The surface this binder covers lies on a DUF559 domain-containing protein from Companilactobacillus. It is built from two helical stretches, a short strand and the loop leading into that strand. Leucine and isoleucine side chains give it greasy patches, and a lysine, glutamines and an aspartate supply polar and charged edges.

Target sequence: MSKGEDLVNSILIRKKISFVREKIFKDLKSPNDSSFLPVDFALDIGGSQAIVEYNGSQHYAPINKTPEAMDAWNRVSKNGQARILYCKQYNVPLLVIHYGDFERVEEILEKFILDVKDSKTGT

The binder is a nanobody, a single antibody domain that reaches its target mainly through three loops, CDR1 to CDR3. Residues are numbered sequentially along each chain, not by an antibody scheme.

Starting binder sequence: QVQLVETGGGLVQPGGSLRLSCAASGFDFSYYNMGWARQVPGKGLEWVSYILPEGASNYQDSVKGRFTISRDNAKSTVYLQMNSLKPEDTAVYYCATDDYRVILPNKFDSWGQGTQVTVSS

Backbone model:
């Protein structure tokens, strides 16, 4: 688990939000090889699911400029895109936390949880 | 101020084609998801297609294979190519956007005023 994922995990426990790590969804598969794509955090908010992803630096740049590193980065990026498209298609709330926002994770996560609750009340 | 302006609607016969355009301003277009939604007469608003900043896209089942969404980030413009149009595609089509970091169900952060598409013989 990355430091960012550890932080999200700790915050969810402290706020008593029910969640499952690495949950697999039937229709969420990698465009690269059709393997299942687990999500970092599947939250249960009022009986409905919401997803939180913490994206490390590997989602935004390759580790070096070799063809192998460029291909690895492309595969990771496409998996992230698949998660976004899945959530939009199936109306699942999604939060993507950028690793550069590490110092603001609690603020961001709190706002997301409130927004999910408000969307359930139909306004 | 966010502005989304749709163009390209009109009257077309069944089986025909139209291309909708949406010019965006007032935000950093290259960081936002874009989409099309439609208001079918007598029905609620429904999503049609969705496209990420990187170009990955998805479609409502009823339009897959007939509609193509695309974007030109340099021109801050999103497009919807509609082929093999059917009478049930008759609707007001809205361009919409939301933040790439937060997706909420059936919710777009902003949308335009819409453009009418009428498919009729």
């Amino acid at each position: 688990m990355s430091k960012g994922e550890d932080l999200v995990n700790s915050i969810l426990i402290r706020k008593k939000i029910s969640f499952v790590r690495e949950k697999i969804f039937k229709d969420l598969k990698s465009p690269n090889d059709s393997s299942f794509l687990p999500v970092d955090f599947a939250l249960d908010i009022g009986g409905s699911q919401a997803i939180v992803e913490y994206n490390g630096s590997q989602h935004y740049a390759p580790i070096n400029k070799t063809p192998e590193a460029m291909d690895a980065w492309n595969r990771v990026s496409k998996n992230g895109q698949a998660r976004i498209l899945y959530c939009k298609q199936y109306n699942v709330p999604l939060l993507v936390i950028h690793y550069g926002d590490f110092e603001r994770v609690e603020e961001i996560l709190e706002k997301f949880i409130l927004d999910v609750k408000d969307s359930k009340t139909g306004t | 101020q966010v502005q989304l302006v749709e163009t390209g609607g009109g009257l077309v016969q069944p089986g025909g084609s139209l291309r909708l355009s949406c010019a965006a301003s007032g935000f950093d277009f290259s960081y936002y998801n874009m989409g099309w939604a439609r208001q079918v007469p007598g029905k609620g608003l429904e999503w049609v297609s969705y496209i990420l900043p990187e170009g990955a896209s998805n479609y409502q089942d009823s339009v897959k294979g007939r509609f193509t969404i695309s974007r030109d980030n340099a021109k801050s413009t999103v497009y919807l190519q509609m082929n093999s149009l059917k009478p049930e595609d008759t609707a007001v089509y809205y361009c919409a956007t939301d933040d790439y970091r937060v997706i909420l169900p059936n919710k777009f952060d902003s949308w335009g005023q819409g453009t009418q598409v009428t498919v009729s013989s």

In the starting model, CDR2 lay along one target helix. Binder Tyr50 rested on target Lys88, Leu52 on Gln81, Ile84 and Leu85, and Glu54 and Ala56 on Gln81, while Asn58 hydrogen-bonded to Gln89. Framework Trp47 also touched Gln89. In CDR3, Asp98 formed a salt bridge with Lys88, and the backbones of Arg101 and Ile103 hydrogen-bonded to those of target Val96 and Leu94. Ile103 also packed against Ile84, Lys88 and Leu94, Leu104 against Asp115 and Val116, Pro105 against Asn91 and Pro93, and Phe108 against Lys88. All of these structures and effects come from a structure prediction model, not from measurement, and real binding may differ.

The first round tested Leu52→Gly in CDR2, where the leucine covered target Gln81, Ile84 and Leu85. Applied to the template, the substitution was predicted to disfavor binding strongly, so the starting design stayed in place. The model no longer placed residue 52 with confidence. Glycine has no side chain to cover the nonpolar patch, which probably explains the loss.

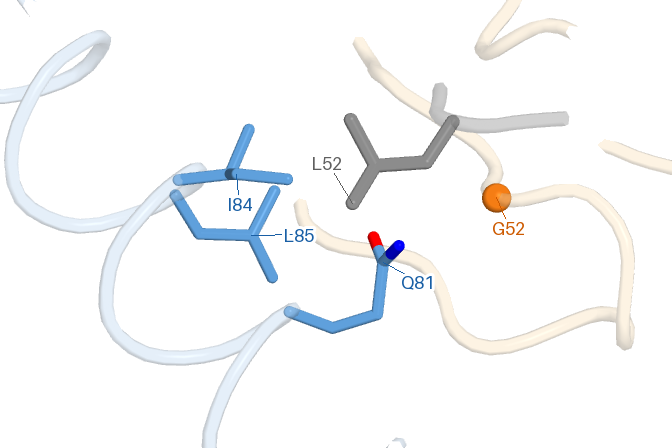
Close-up of Leu52→Gly with target Gln81, Ile84 and Leu85; the old side chain is gray, the new one orange and the target's residues blue. Dashes in these pictures mark polar contacts in a single prediction; the text counts only contacts that most of the models share.

Next came Phe108→Ile, near the end of CDR3, where the phenylalanine packed against target Lys88. Introduced into this binder, it was a predicted setback for binding, and the template was kept. No reliable placement emerged for Ile108. Isoleucine is nonpolar too, but it lacks the flat aromatic ring, which may be what suits the lysine.

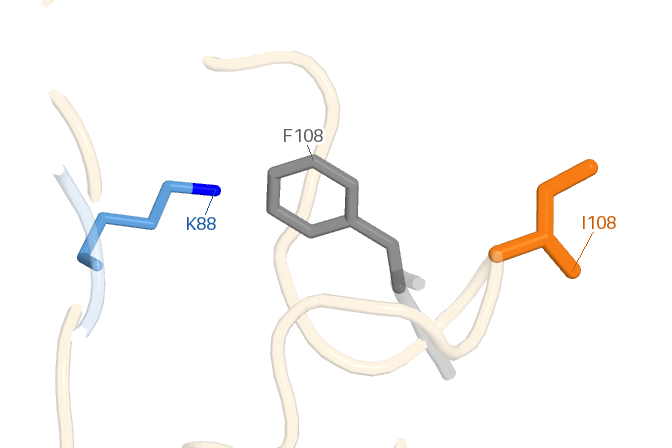
Close-up of Phe108→Ile beside target Lys88.

The third round made the substitution Asn58→Leu at the far end of CDR2, where the asparagine hydrogen-bonded to target Gln89. According to the prediction, it made the binder better at holding the target, and Leu58 was carried into the template. The hydrogen bond gave way to packing against both Lys88 and Gln89. A plausible reason is that leucine covers the carbon-rich parts of those two long side chains.

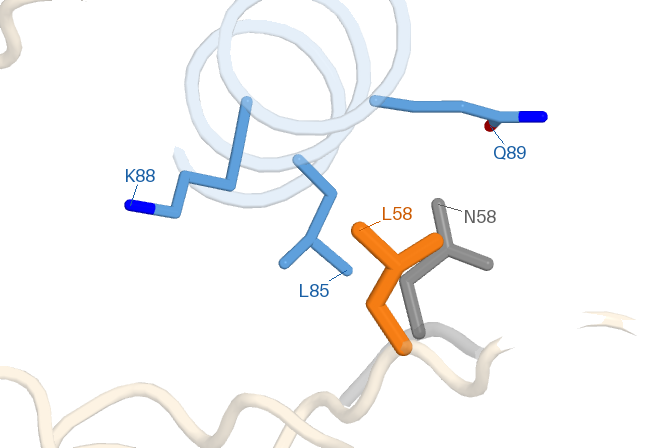
Close-up of Asn58→Leu with target Leu85, Lys88 and Gln89.

Glu54→Asn/Leu58→Phe then altered two CDR2 positions together. Glu54 had packed on target Gln81, and Leu58 on Lys88 and Gln89. What the double variant did to predicted binding, relative to the template, was reduce it by a large margin, so Glu54 and Leu58 stayed. Neither new residue settled into a dependable position. Phenylalanine may be too bulky at 58, but the lost charge at 54 could equally be to blame.

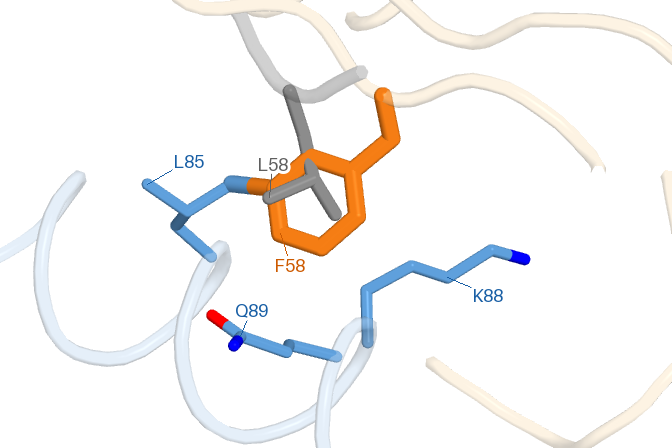
Close-up of Leu58→Phe with target Leu85, Lys88 and Gln89.

Ile103→Trp moved the work to the middle of CDR3. There the isoleucine packed on target Leu94 and its backbone hydrogen-bonded to the same residue. Predicted binding worsened greatly with Trp103, and the template was unchanged. The tryptophan had no trustworthy pose. Its much larger side chain probably does not fit where isoleucine did.

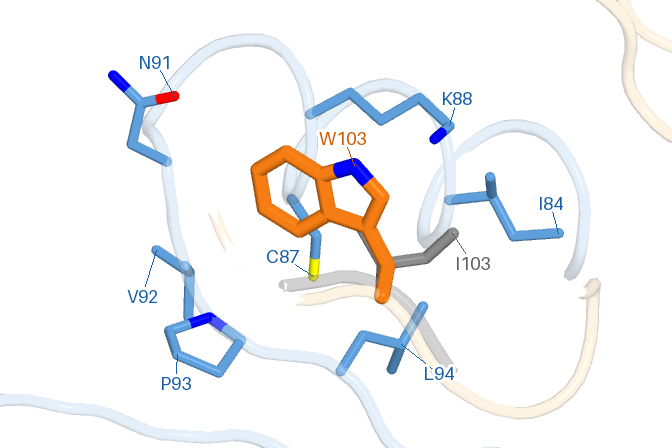
Close-up of Ile103→Trp with target Ile84, Cys87, Lys88, Asn91, Val92, Pro93 and Leu94.

In the sixth round, Lys107→Asp/Phe108→Glu placed two acids in CDR3, at positions that each made only light contact with target Lys88. With both in place, the binder was predicted to bind the target far less avidly, and the template held. Neither acid was confidently positioned. Opposite charges attract, so acids near a lysine might have looked promising; the contacts do not show why they failed here.

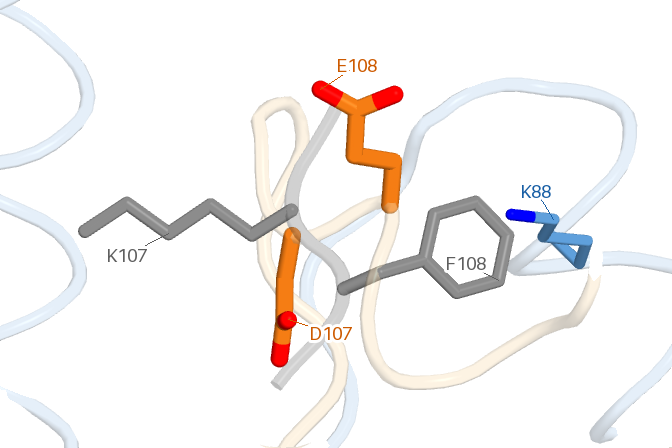
Close-up of Lys107→Asp and Phe108→Glu beside target Lys88.

Leu58→Gly/Leu104→Ile paired a CDR2 position with one in CDR3. Leu58 packed on target Lys88 and Gln89, and Leu104 on Phe112 and Asp115. Applied to the template, the pair strongly disfavored predicted binding, and both leucines were retained. The model was unsure of both replacements. Glycine's missing side chain is a likely contributor, though the pair cannot show how much the isoleucine mattered.

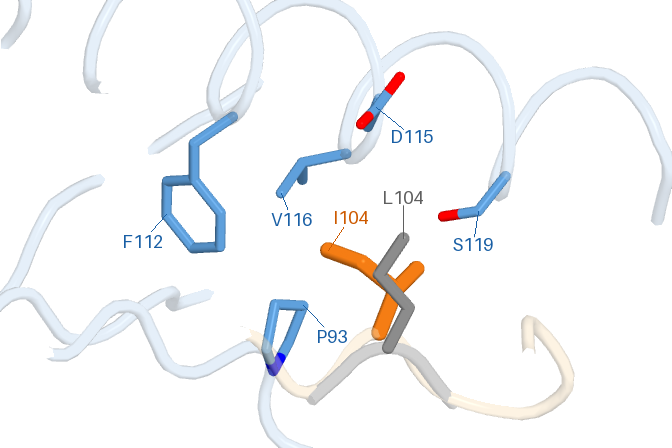
Close-up of Leu104→Ile with target Pro93, Phe112, Asp115, Val116 and Ser119.

Arg101→Met changed a CDR3 residue whose backbone hydrogen-bonded to target Val96. Introduced into this binder, it was a neutral change for predicted binding, and Arg101 remained in the template. The backbone hydrogen bond persisted, and the methionine side chain also packed on target Ile108. Because the main contact comes from the backbone, the side chain's charge was probably not essential.

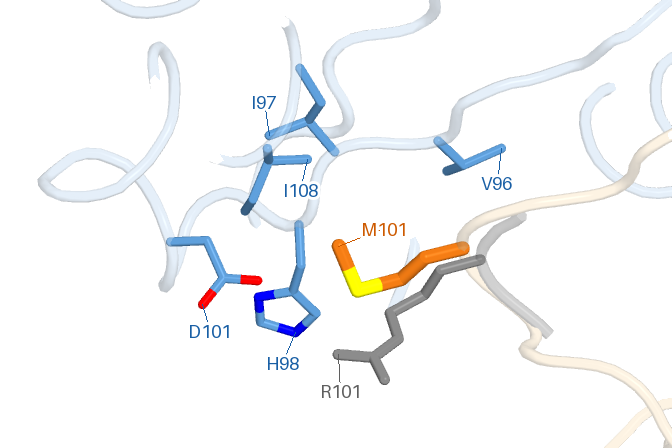
Close-up of Arg101→Met with target Val96, Ile97, His98, Asp101 and Ile108.

Tyr50→Leu/Asn106→Ser followed. Tyr50, at the start of CDR2, packed against target Lys88, while Asn106 in CDR3 just brushed Asn91. According to the prediction, the pair made the binder much worse at holding the target, so the template kept both original residues. No convincing placement was found for either newcomer. Losing the aromatic ring at 50 may have mattered, but this pair alone cannot settle it.

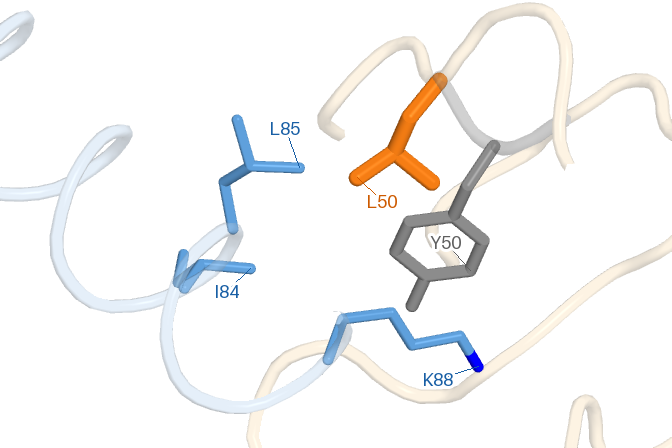
Close-up of Tyr50→Leu with target Ile84, Leu85 and Lys88.

Tyr50→Gln/Leu104→His replaced the same tyrosine over Lys88 along with the leucine that packed on target Phe112 and Asp115. What the variant did to predicted binding, relative to the template, was reduce it sharply; neither substitution was adopted. Both new side chains were left without a confident position. Each swap puts a more polar group where a largely nonpolar one had packed, a possible reason for the loss, with the two shares unresolved.

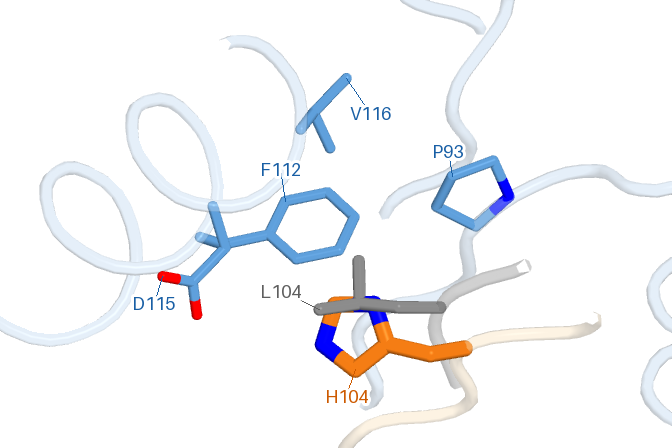
Close-up of Leu104→His with target Pro93, Phe112, Asp115 and Val116.

The eleventh round combined Leu52→Thr/Phe108→Leu. Leu52 still covered target Gln81, Ile84 and Leu85, and Phe108 lightly touched Lys88. Predicted binding with the pair worsened greatly, and the template stood. Neither residue could be placed reliably. Threonine is smaller and more polar than leucine, so it probably covers the greasy patch less well, but the change at 108 was not separated from it.

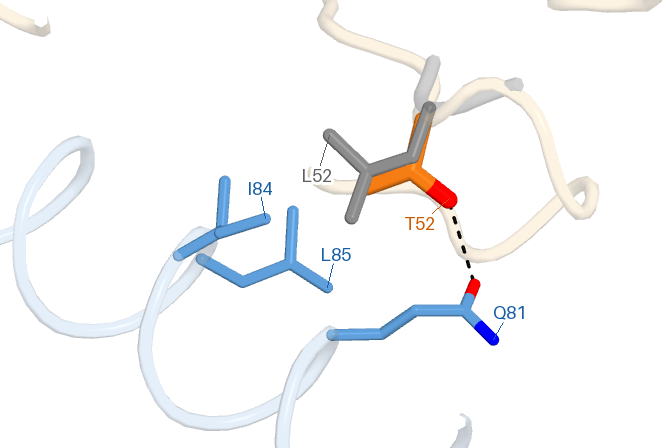
Close-up of Leu52→Thr with target Gln81, Ile84 and Leu85.

Glu54→Asp/Ile103→Val shortened two side chains while keeping their character. Glu54 packed on target Gln81; Ile103 packed on Leu94 and hydrogen-bonded to it through its backbone. With both substitutions, the binder was predicted to bind the target less avidly, and the template was kept. Yet the contacts looked sound: Asp54 packed on Gln81 and gained a hydrogen bond to it, while Val103 kept its backbone bond and touched Lys88 as well as Leu94. They do not explain the drop.

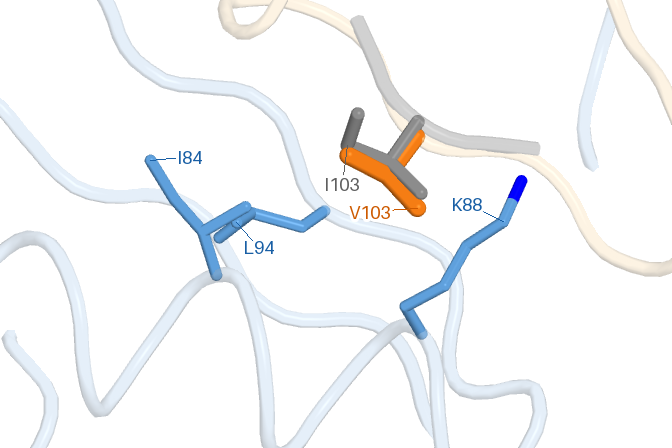
Close-up of Ile103→Val with target Ile84, Lys88 and Leu94.

Tyr50→Asn was then tried alone, again removing the tyrosine that packed against target Lys88. Applied to the template, it strongly disfavored predicted binding, and Tyr50 stayed. The asparagine had no confident pose. With nothing else altered, the loss belongs to this position, probably because a small polar side chain cannot replace a broad aromatic one over the lysine.

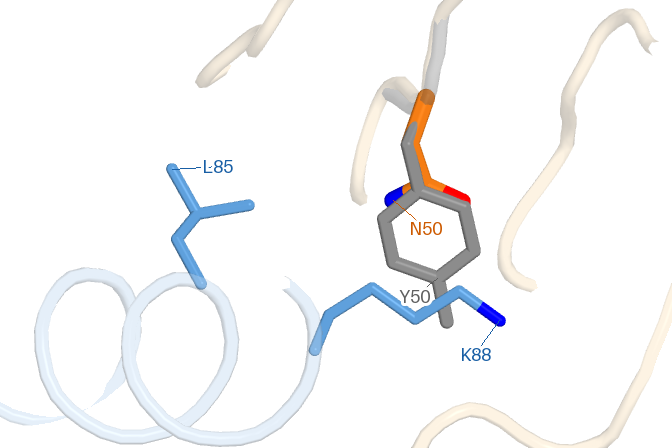
Close-up of Tyr50→Asn with target Leu85 and Lys88, the variant laid onto the earlier design's pose.

Leu52→Tyr/Pro105→Val joined the CDR2 leucine over target Gln81, Ile84 and Leu85 with a CDR3 proline that packed on Asn91 and Pro93. Introduced into this binder, the pair was a severe predicted setback for binding, and the template did not change. Both replacements lacked a dependable placement. Tyrosine may be too large for the site leucine filled, though the valine's part remains unknown.

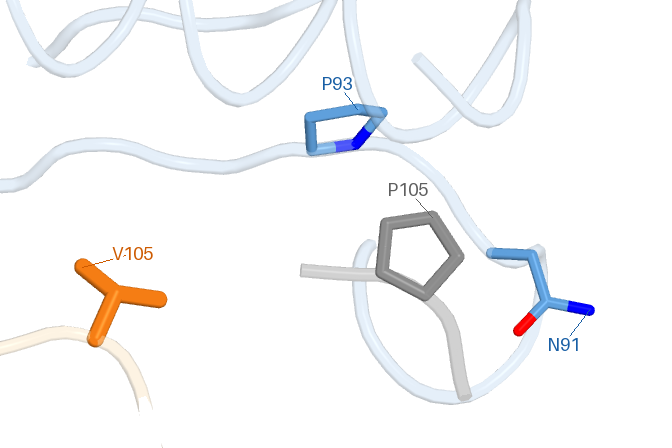
Close-up of Pro105→Val with target Asn91 and Pro93, the variant laid onto the earlier design's pose.

Asn106→Gln lengthened a CDR3 side chain that only grazed target Asn91. According to the prediction, it made the binder no better or worse at holding the target, and Asn106 was kept. The glutamine did form a hydrogen bond to Asn91. One polar contact at this spot probably adds little overall.

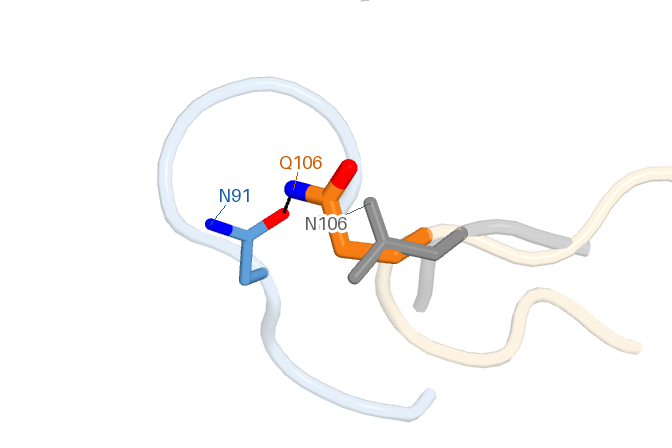
Close-up of Asn106→Gln with target Asn91.

Tyr31→Phe/Tyr100→Pro changed a CDR1 residue and a CDR3 residue, neither of which had a steady contact with the target. What the variant did to predicted binding, relative to the template, was improve it by a large margin, and both substitutions were carried forward. Phe31 still made no steady contact, and Pro100 only skimmed target Val96. The contacts therefore do not account for the gain, and the pair does not show which substitution produced it.

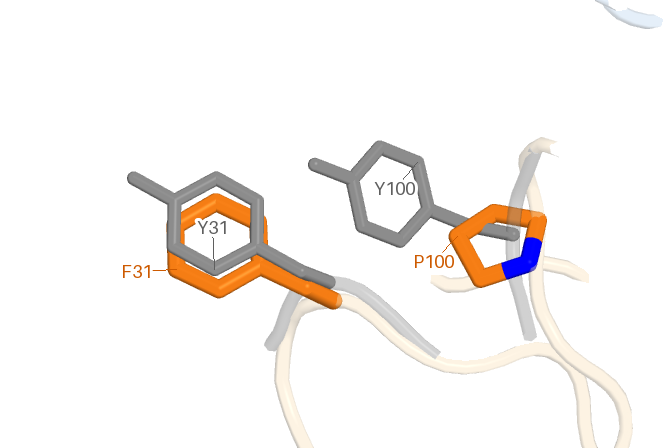
Close-up of Tyr31→Phe and Tyr100→Pro, with no target residue close enough to be drawn.

That variant was the best design overall, predicted to bind far better than the starting one. It carries Phe31, Leu58 and Pro100, and its modelled interface is held with moderate confidence.

Final binder sequence: QVQLVETGGGLVQPGGSLRLSCAASGFDFSFYNMGWARQVPGKGLEWVSYILPEGASLYQDSVKGRFTISRDNAKSTVYLQMNSLKPEDTAVYYCATDDPRVILPNKFDSWGQGTQVTVSS

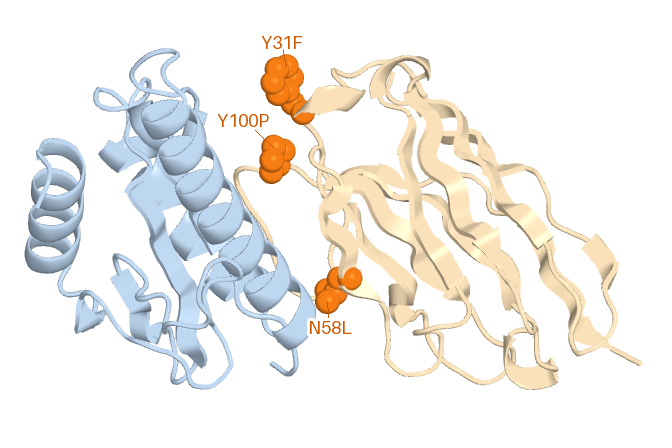
The whole final complex, with the target pale blue, the binder pale orange and the side chains that differ from the start shown as orange spheres.

For this target, the predictions favor a CDR2 that lays nonpolar side chains along the helix. Position 52 wants leucine over Gln81, Ile84 and Leu85: glycine alone cost a great deal, and threonine and tyrosine fared no better in pairs. Position 50 wants tyrosine against Lys88; asparagine alone failed badly, as did the pairs containing leucine or glutamine. At 58, leucine was favored over asparagine, while phenylalanine and glycine appeared only in losing pairs.

In CDR3, position 103 favors isoleucine beside Leu94. Tryptophan should be avoided, and valine is doubtful, having been tested only with Asp54. Phenylalanine at 108 is preferred to isoleucine near Lys88, and leucine or glutamate there came only in losing pairs. Leu104, Pro105 and Glu54 are best kept for now, since their replacements were never tested alone. Asp98, with its salt bridge to Lys88, was never varied. Positions 101 and 106 look more forgiving, accepting methionine and glutamine respectively with little predicted effect. Finally, Phe31 and Pro100 are worth keeping together: residues with little or no target contact can still matter to the prediction, even when the reason is unclear.